# Fitting a minibinder to the helices of FliL

How do you grip a surface that is part oily and part polar? That was the problem posed by this largely helical site on the flagellar protein FliL from Methylococcaceae, where leucine, isoleucine and methionine lie among histidine, arginine and glutamine. All the structures and binding effects here were computed, not observed.

The target sequence: MGKVRIVLVALCLWAGSSAGLANEGGGGGEEGGMEYLPLEAVLVNLAGKRHYLRADIQLLVESKEDADKIKAHMPLIRHTLIMLFSNRDPAEIAAVAEREKLRQSALEQITASLEQVGADHGLEDLFFTDFMVQ

The starting binder, 71 residues long: QPPLDGVDEDDFESAEELIEYLKEEMPDAEEQSYEDGEDTYVSISDEYNLFLVQIKKDGSFILFYYPLLNQ

Computed backbone of the complex, before any changes:
């Protein structure tokens, strides 16, 4: 009944230590703190009959804390994306050059929407990890 | 039109009643509807307000209000 080893206690010693090693660059050393935030798939109807887009999107955010702030505005972000993607010409949106323009527009419009509601955010970039036009 | 504060979905018996109220309070607002996942969303917006009404399959609904910084 009392076979609990003490090995787990030693792991707590590193949680509270801070060394000054990272101070040389301006006191942080958090440059690798960026976070990818995957969104639930965005599905919209395109112009015409039986055409739709599925987009899988990841947001690049400055920190996990900023990612959590962005999650609180998910209904606004999804509204923005759905309005941007809906009812577009399927032949045009399938082109690689149009996909890149759409990616940039998505980043710009989500950023504008967050700023318009006064949300503090750390949104850096937006990527399509899948983009299917049918 | 100035920001429209104080709207609570709990004061309405249905999503339609809430939407009708918003349209009456914001006569120049643009109304759109869309699907996202299994839910229907209705957006009602003007220069100062964006309301999103999330409507679930069982008829329950949630209001999201985004007061817009005016220009």
């Amino acid at each position: 009944m009392g076979k609990v080893r003490i090995v787990l206690v030693a792991l707590c010693l590193w949680a509270g230590s801070s060394a000054g090693l990272a101070n040389e660059g301006g006191g942080g050393g958090e440059e690798g703190g960026m976070e990818y935030l995957p969104l639930e798939a965005v599905l919209v109807n395109l112009a015409g009959k039986r055409h739709y887009l599925r987009a899988d999107i990841q947001l690049l955010v400055e920190s996990k804390e900023d990612a959590d702030k962005i999650k609180a505005h998910m209904p606004l972000i999804r509204h923005t994306l759905i309005m941007l993607f809906s009812n577009r010409d399927p032949a045009e949106i399938a082109a690689v050059a149009e996909r890149e323009k759409l990616r940039q527009s998505a980043l710009e419009q989500i950023t504008a929407s967050l700023e318009q509601v006064g949300a503090d955010h750390g949104l850096e970039d937006l990527f399509f990890t899948d983009f299917m036009v049918q | 039109q100035p920001p429209l504060d104080g709207v609570d979905e709990d004061d309405f018996e249905s999503a339609e009643e809430l939407i009708e109220y918003l349209k009456e309070e914001m006569p120049d607002a643009e109304e759109q509807s869309y699907e996202d996942g299994e839910d229907t969303y209705v957006s009602i917006s003007d220069e100062y307000n964006l309301f999103l009404v999330q409507i679930k399959k069982d008829g329950s609904f949630i209001l999201f209000y985004y007061p817009l910084l005016n220009q």

The binder met the target with its strands and a terminal loop. In each round, a script made a pair of mutations in the best design so far, and the variant was compared with that design.

## Round 1: Tyr34 to Glu, Phe64 to Met

We began on the binder's first and fourth strands. Tyr34 lay against the target's His79, Ile82 and Met83, and Phe64 against its Pro75. Replacing both rings was predicted to impair binding severely. No reliable pose emerged, perhaps because a charged glutamate covers nonpolar surface poorly.

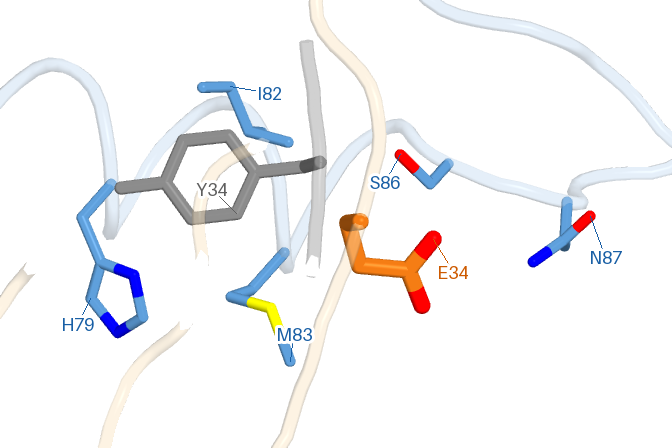
Tyr34 to Glu near the target's His79, Ile82 and Met83, with the old side chain gray, the new one orange and the target's residues blue. Throughout, dashed lines are the polar contacts of just the one model drawn; the text follows the consensus of the predictions, so the two can differ.

## Round 2: Tyr66 to Arg, Pro67 to Arg

On the fourth strand, Tyr66 touched the target's Leu76 and Val117 and hydrogen-bonded to the Leu76 backbone, while Pro67 grazed Gln116 and Val117. The arginines were predicted to impair binding greatly. The binder moved, Arg66 hydrogen-bonding to the target's Ser113 and the Arg67 backbone to Gln116, while Leu69 lost its backbone bond to Gln116. The new polar contacts apparently could not replace the old ones.

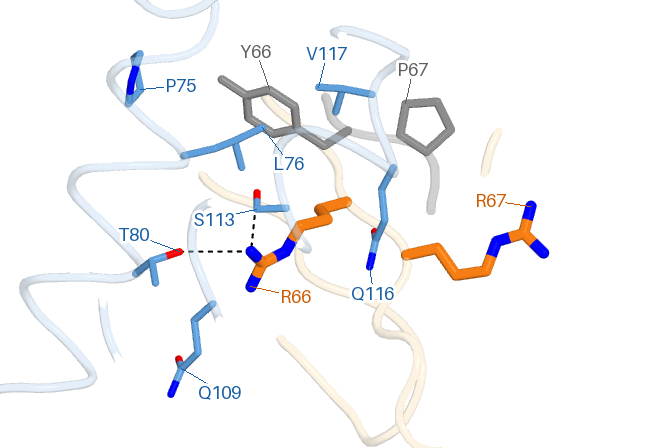
Tyr66 to Arg and Pro67 to Arg, with the target's Leu76, Ser113, Gln116 and Val117.

## Round 3: Tyr34 to Lys, Leu52 to Ser

Tyr34 and the third strand's Leu52 both touched the target's His79, with Leu52 also reaching Pro75. This pair was predicted to impair binding sharply. The model found no dependable arrangement, plausibly because hydrophobic cover was removed in two places.

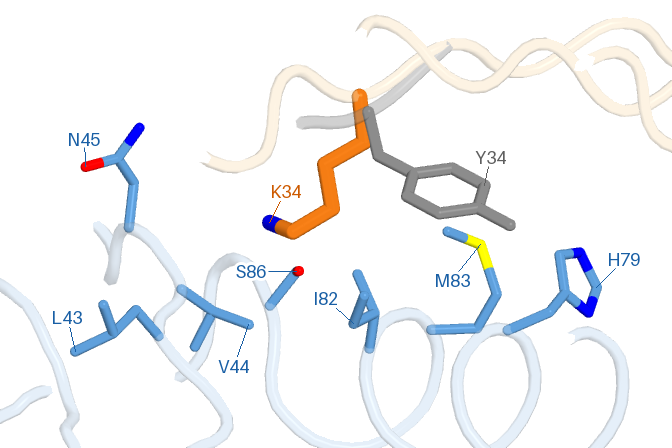
Tyr34 to Lys, overlaid on the earlier pose near the target's His79, Ile82 and Met83.

## Round 4: Ser43 to Leu, Leu68 to Tyr

The binder's Ser43, on its second strand, only brushed the target's His79, and Leu68, in the loop, rested on Gln116. Enlarging both was predicted to impair binding badly. Crowding was a possibility, but without a trustworthy pose the cause stayed unknown.

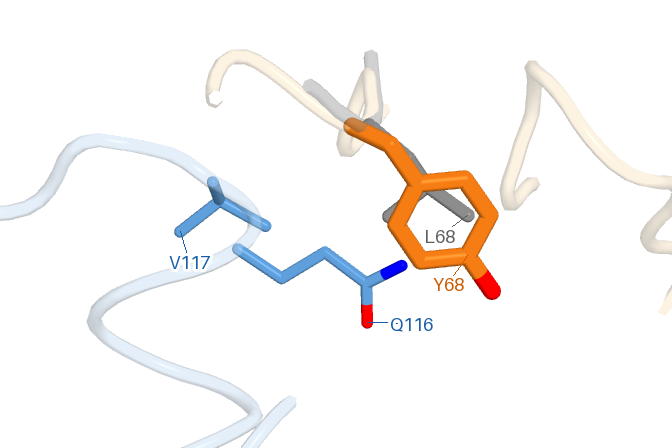
Leu68 to Tyr, overlaid on the earlier pose beside the target's Gln116 and Val117.

## Round 5: Gln32 to Phe, Asp36 to Tyr

Back on the first strand, Gln32 skimmed the target's Met83, while Asp36 touched Ile82 and formed a salt bridge with Arg78. Two aromatics here were predicted to impair binding greatly. In a shifted pose, Phe32 took over Met83 from Tyr34, and Tyr36 hydrogen-bonded to the target's Glu40 and the Ala41 backbone. Losing the charge pair probably outweighed these gains.

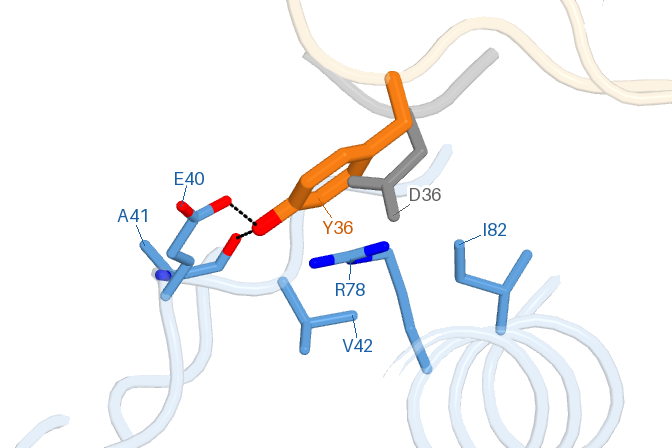
Asp36 to Tyr, with the target's Glu40, Ala41, Arg78 and Ile82.

## Round 6: Val53 to Ile, Leu69 to Asp

The binder's Val53 had no lasting target contact, whereas Leu69 leaned on the target's Gln116, their backbones hydrogen-bonded. These mutations were predicted to impair binding, though less severely than the earlier ones. Ile53 stayed clear of the target, Asp69 hardly reached Gln116, and Tyr66 lost its hydrogen bond. The loop had probably loosened.

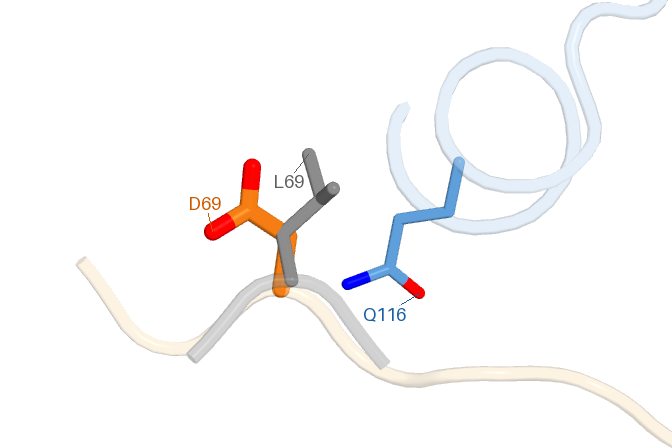
Leu69 to Asp near the target's Gln116, with the old binder overlaid on the new pose.

## Round 7: Phe64 to Gln, Leu68 to Ile

Here Phe64 covered the target's Pro75, and Leu68 its Gln116. The exchange was predicted to impair binding substantially. Both replacements kept those partners in a shifted pose, so the contacts alone did not explain the result.

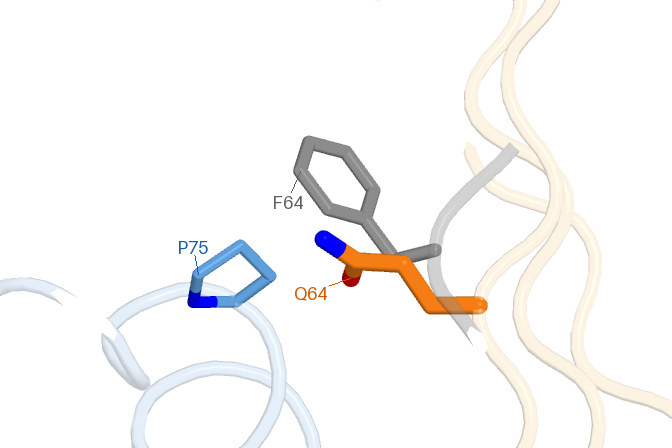
Phe64 to Gln beside the target's Pro75.

## Round 8: Asp36 to Ser, Leu52 to Glu

Asp36 paired with the target's Arg78, and Leu52 sat against Pro75 and His79. Changing them was predicted to impair binding severely, leaving no credible pose. Removing a salt bridge while putting charge at a packed position may have been doubly costly.

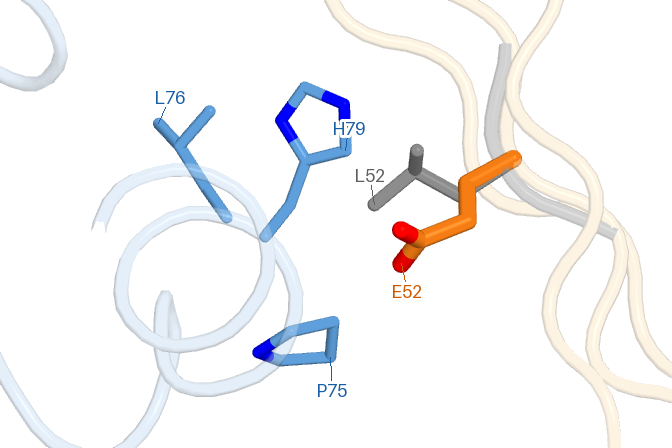
Leu52 to Glu, overlaid on the earlier pose near the target's Pro75, Leu76 and His79.

## Round 9: Tyr34 to Trp, Leu52 to Phe

We returned to the binder residues that shared the target's His79, Tyr34 and Leu52. Bulkier replacements were predicted to impair binding greatly. Trp34 kept the tyrosine's partners and Phe52 added the target's Leu76, but the binder shifted, Leu50 left His79 and Tyr66 lost its hydrogen bond. The larger rings may have displaced their neighbours.

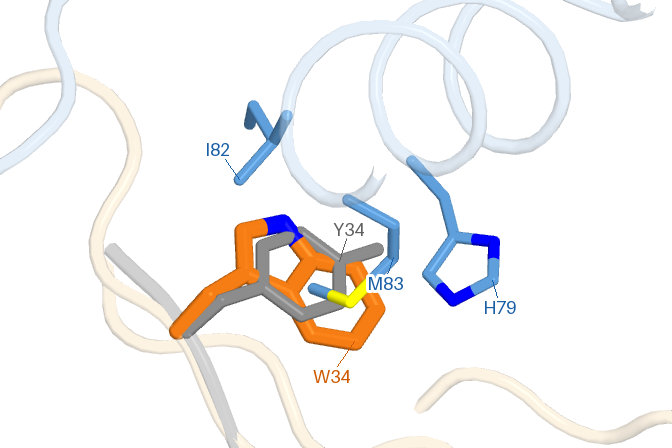
Tyr34 to Trp near the target's His79, Ile82 and Met83, with the old binder overlaid on the new pose.

## Round 10: Phe64 to Gln, Tyr66 to Glu

Together, these fourth-strand rings covered the target's Pro75, Leu76 and Val117. Polar substitutes were predicted to impair binding sharply. The complex could not be placed with confidence, suggesting that this nonpolar patch needed its cover.

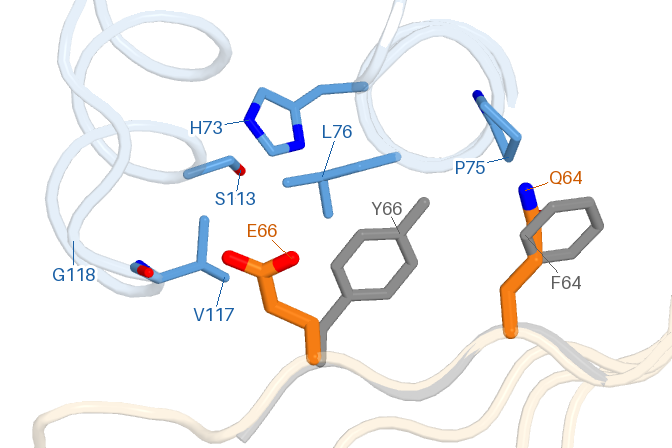
Phe64 to Gln and Tyr66 to Glu, overlaid on the earlier pose near the target's Pro75, Leu76 and Val117.

## Round 11: Asp36 to Ser, Leu68 to Lys

Asp36 held the target's Arg78, while Leu68 lay on its Gln116. Again the mutations were predicted to impair binding badly, and no convincing pose remained. Serine cannot form the salt bridge, though lysine may have shared the blame.

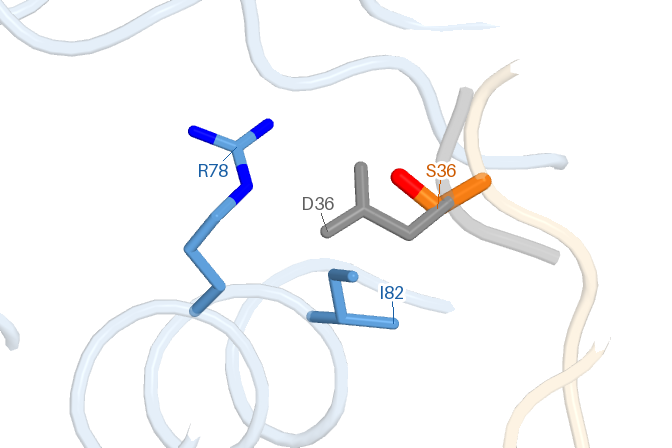
Asp36 to Ser, overlaid on the earlier pose near the target's Arg78 and Ile82.

## Round 12: Tyr66 to Phe, Leu68 to Phe

Tyr66 touched the target's Leu76 and Val117 and hydrogen-bonded to the Leu76 backbone, and Leu68 met Gln116. The phenylalanines were predicted to improve binding, and both were carried forward. The binder resettled with Phe66 on the target's His73, Pro75 and Leu76 and Phe68 on Gln116 and Val117, while Leu69 stopped packing on Gln116. Broader nonpolar contact may have repaid the lost hydrogen bond, though neither mutation was tested alone.

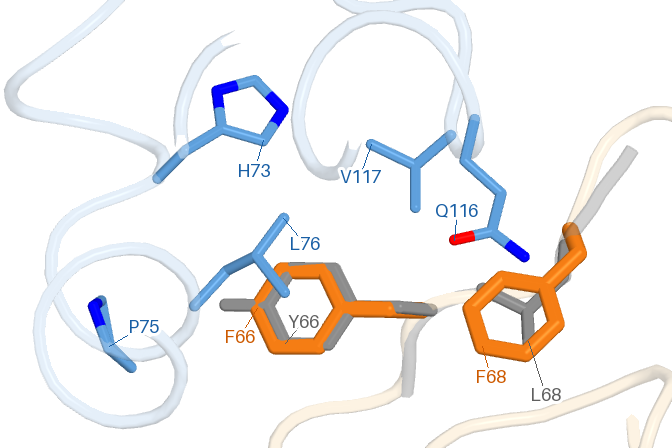
Tyr66 to Phe and Leu68 to Phe, with the target's His73, Pro75, Leu76, Gln116 and Val117.

## Round 13: Gln32 to Asn, Phe64 to His

Gln32 only grazed the target's Met83, and Phe64 rested on its Pro75. This pair was predicted to improve binding and joined the best design so far. The pose adjusted: Asn32 settled against Met83, His64 stayed on Pro75, and Tyr34 gained a hydrogen bond to the target's His79. Unlike methionine or glutamine, histidine preserved a flat ring against the proline, which may have mattered, but the credit could not be divided.

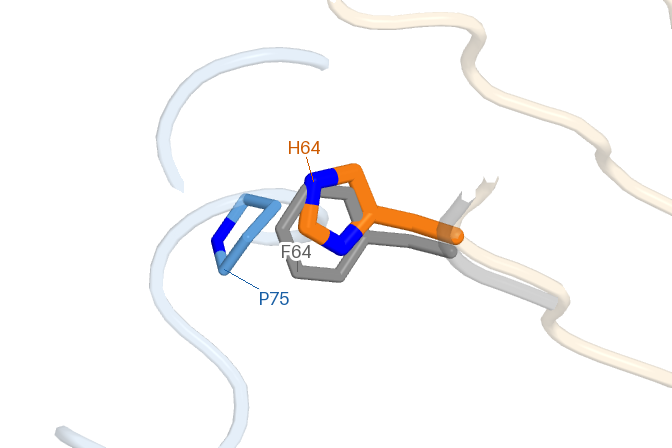
Phe64 to His beside the target's Pro75.

## Round 14: Leu52 to Lys, Leu69 to Lys

Leu52 still touched the target's Pro75 and His79. Leu69 now lay on Val117 and Gly118, keeping its backbone bond to Gln116. The lysines were predicted to impair binding severely. No reliable pose survived, possibly because charges are costly to bury where leucines fit.

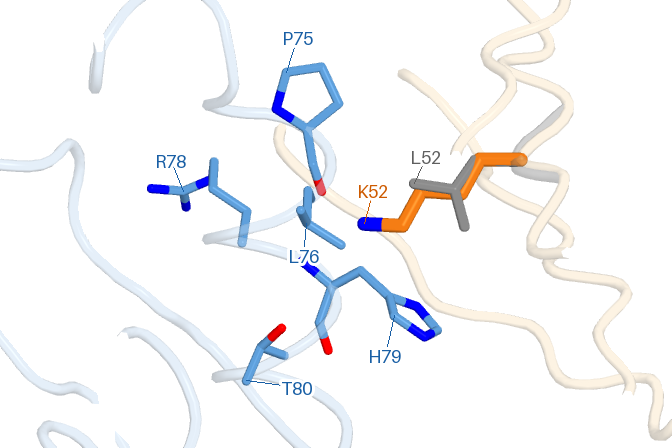
Leu52 to Lys, overlaid on the earlier pose near the target's Pro75, Arg78 and His79.

## Round 15: Ser43 to Val, Leu50 to Phe

The binder's Ser43 brushed the target's His79, and Leu50, on the third strand, pressed against it. Larger side chains were predicted to impair binding greatly. Both touched His79 and Phe50 reached Leu76, but the binder's Leu52, Asn32 and Asp36 lost packing on His79, Met83 and Arg78, respectively. Once more, bulk around that histidine seemed to cost contacts elsewhere.

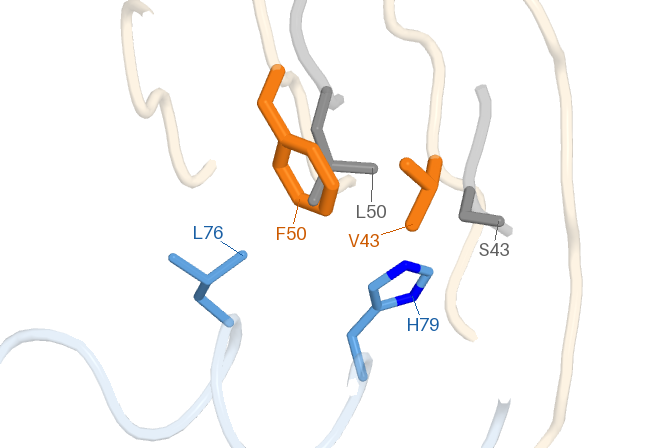
Ser43 to Val and Leu50 to Phe, with the target's Leu76 and His79.

## Round 16: Phe66 to Tyr, Phe68 to Glu

By now Phe66 rested on the target's Leu76, and Phe68 on Gln116 and Val117. These mutations were predicted to impair binding sharply. Tyr66 touched Leu76 and Val117 without regaining its hydrogen bond, and Glu68 kept only Gln116. Since tyrosine had served at the start, glutamate was the likelier cause.

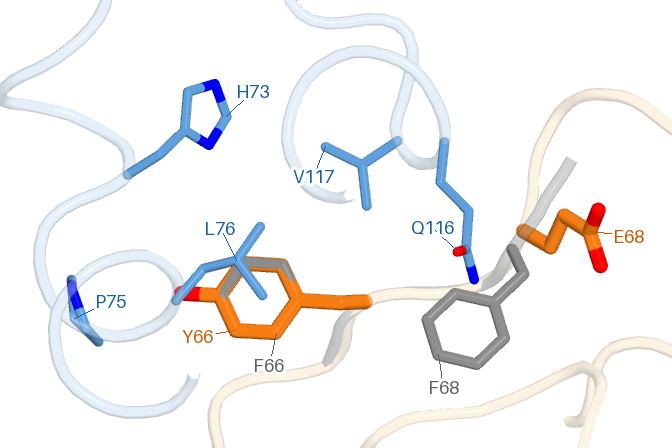
Phe66 to Tyr and Phe68 to Glu near the target's Leu76, Gln116 and Val117, with the old binder overlaid on the new pose.

## Round 17: Tyr34 to Gln, Phe68 to Gln

Tyr34 touched the target's His79 and Ile82, hydrogen-bonding to the former, and Phe68 covered Gln116 and Val117. The glutamines were predicted to impair binding substantially. Gln68 barely reached its partners and Gln34 exchanged His79 for Ser86, while the binder's Glu35, Asp36 and Gly37 hydrogen-bonded to the target's Asn45 or Leu43. Those bonds apparently could not offset the lost packing, which included Leu50 on His79 and Asp36 on Arg78.

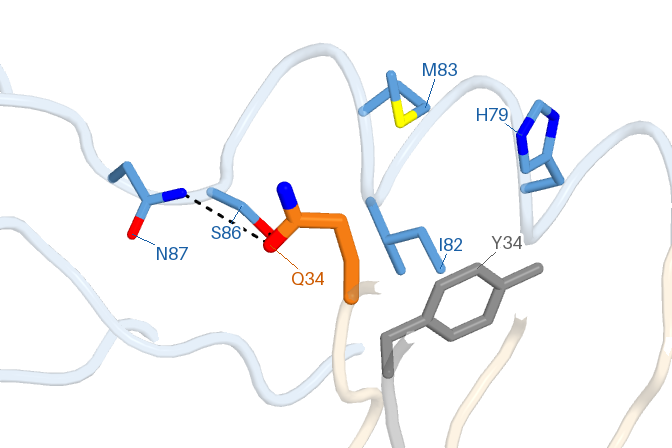
Tyr34 to Gln, with the target's His79, Ile82, Met83 and Ser86.

## What this target wants

The best design came from round 13 and combined Gln32 to Asn, Phe64 to His, Tyr66 to Phe and Leu68 to Phe. It had a confidently modelled interface and was predicted to bind far better than the start.

The final sequence: QPPLDGVDEDDFESAEELIEYLKEEMPDAEENSYEDGEDTYVSISDEYNLFLVQIKKDGSFILHYFPFLNQ

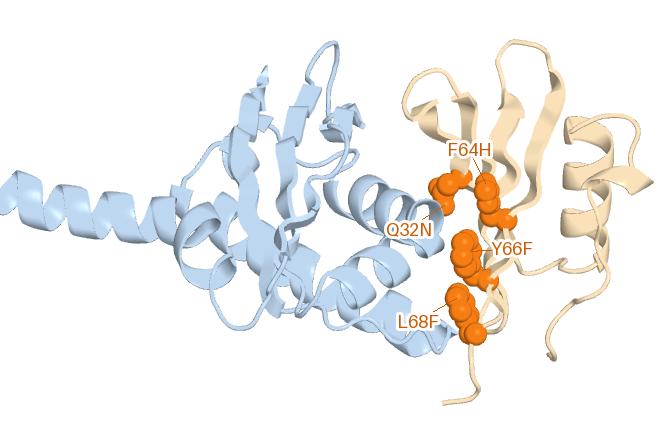
The final complex, with the target pale blue, the binder pale orange and the side chains that differ from the start as orange spheres.

So what did the predictions favor? Around the target's His79, they favored a snug fit from the binder's Tyr34, Leu50 and Leu52, flanked by Asn32 on Met83 and an acidic Asp36 paired with Arg78. Along the target's Pro75, Leu76, Gln116 and Val117, they favored rings: His64, Phe66 and Phe68, followed by a hydrophobic Leu69 with its backbone bonded to Gln116.

Paired mutations left individual contributions uncertain, but the predictions argued against extra bulk around the target's His79, against losing the salt bridge, and against charged or flexible polar side chains at binder positions 34, 52, 66, 68 and 69. New hydrogen bonds did not rescue designs that gave up this packing.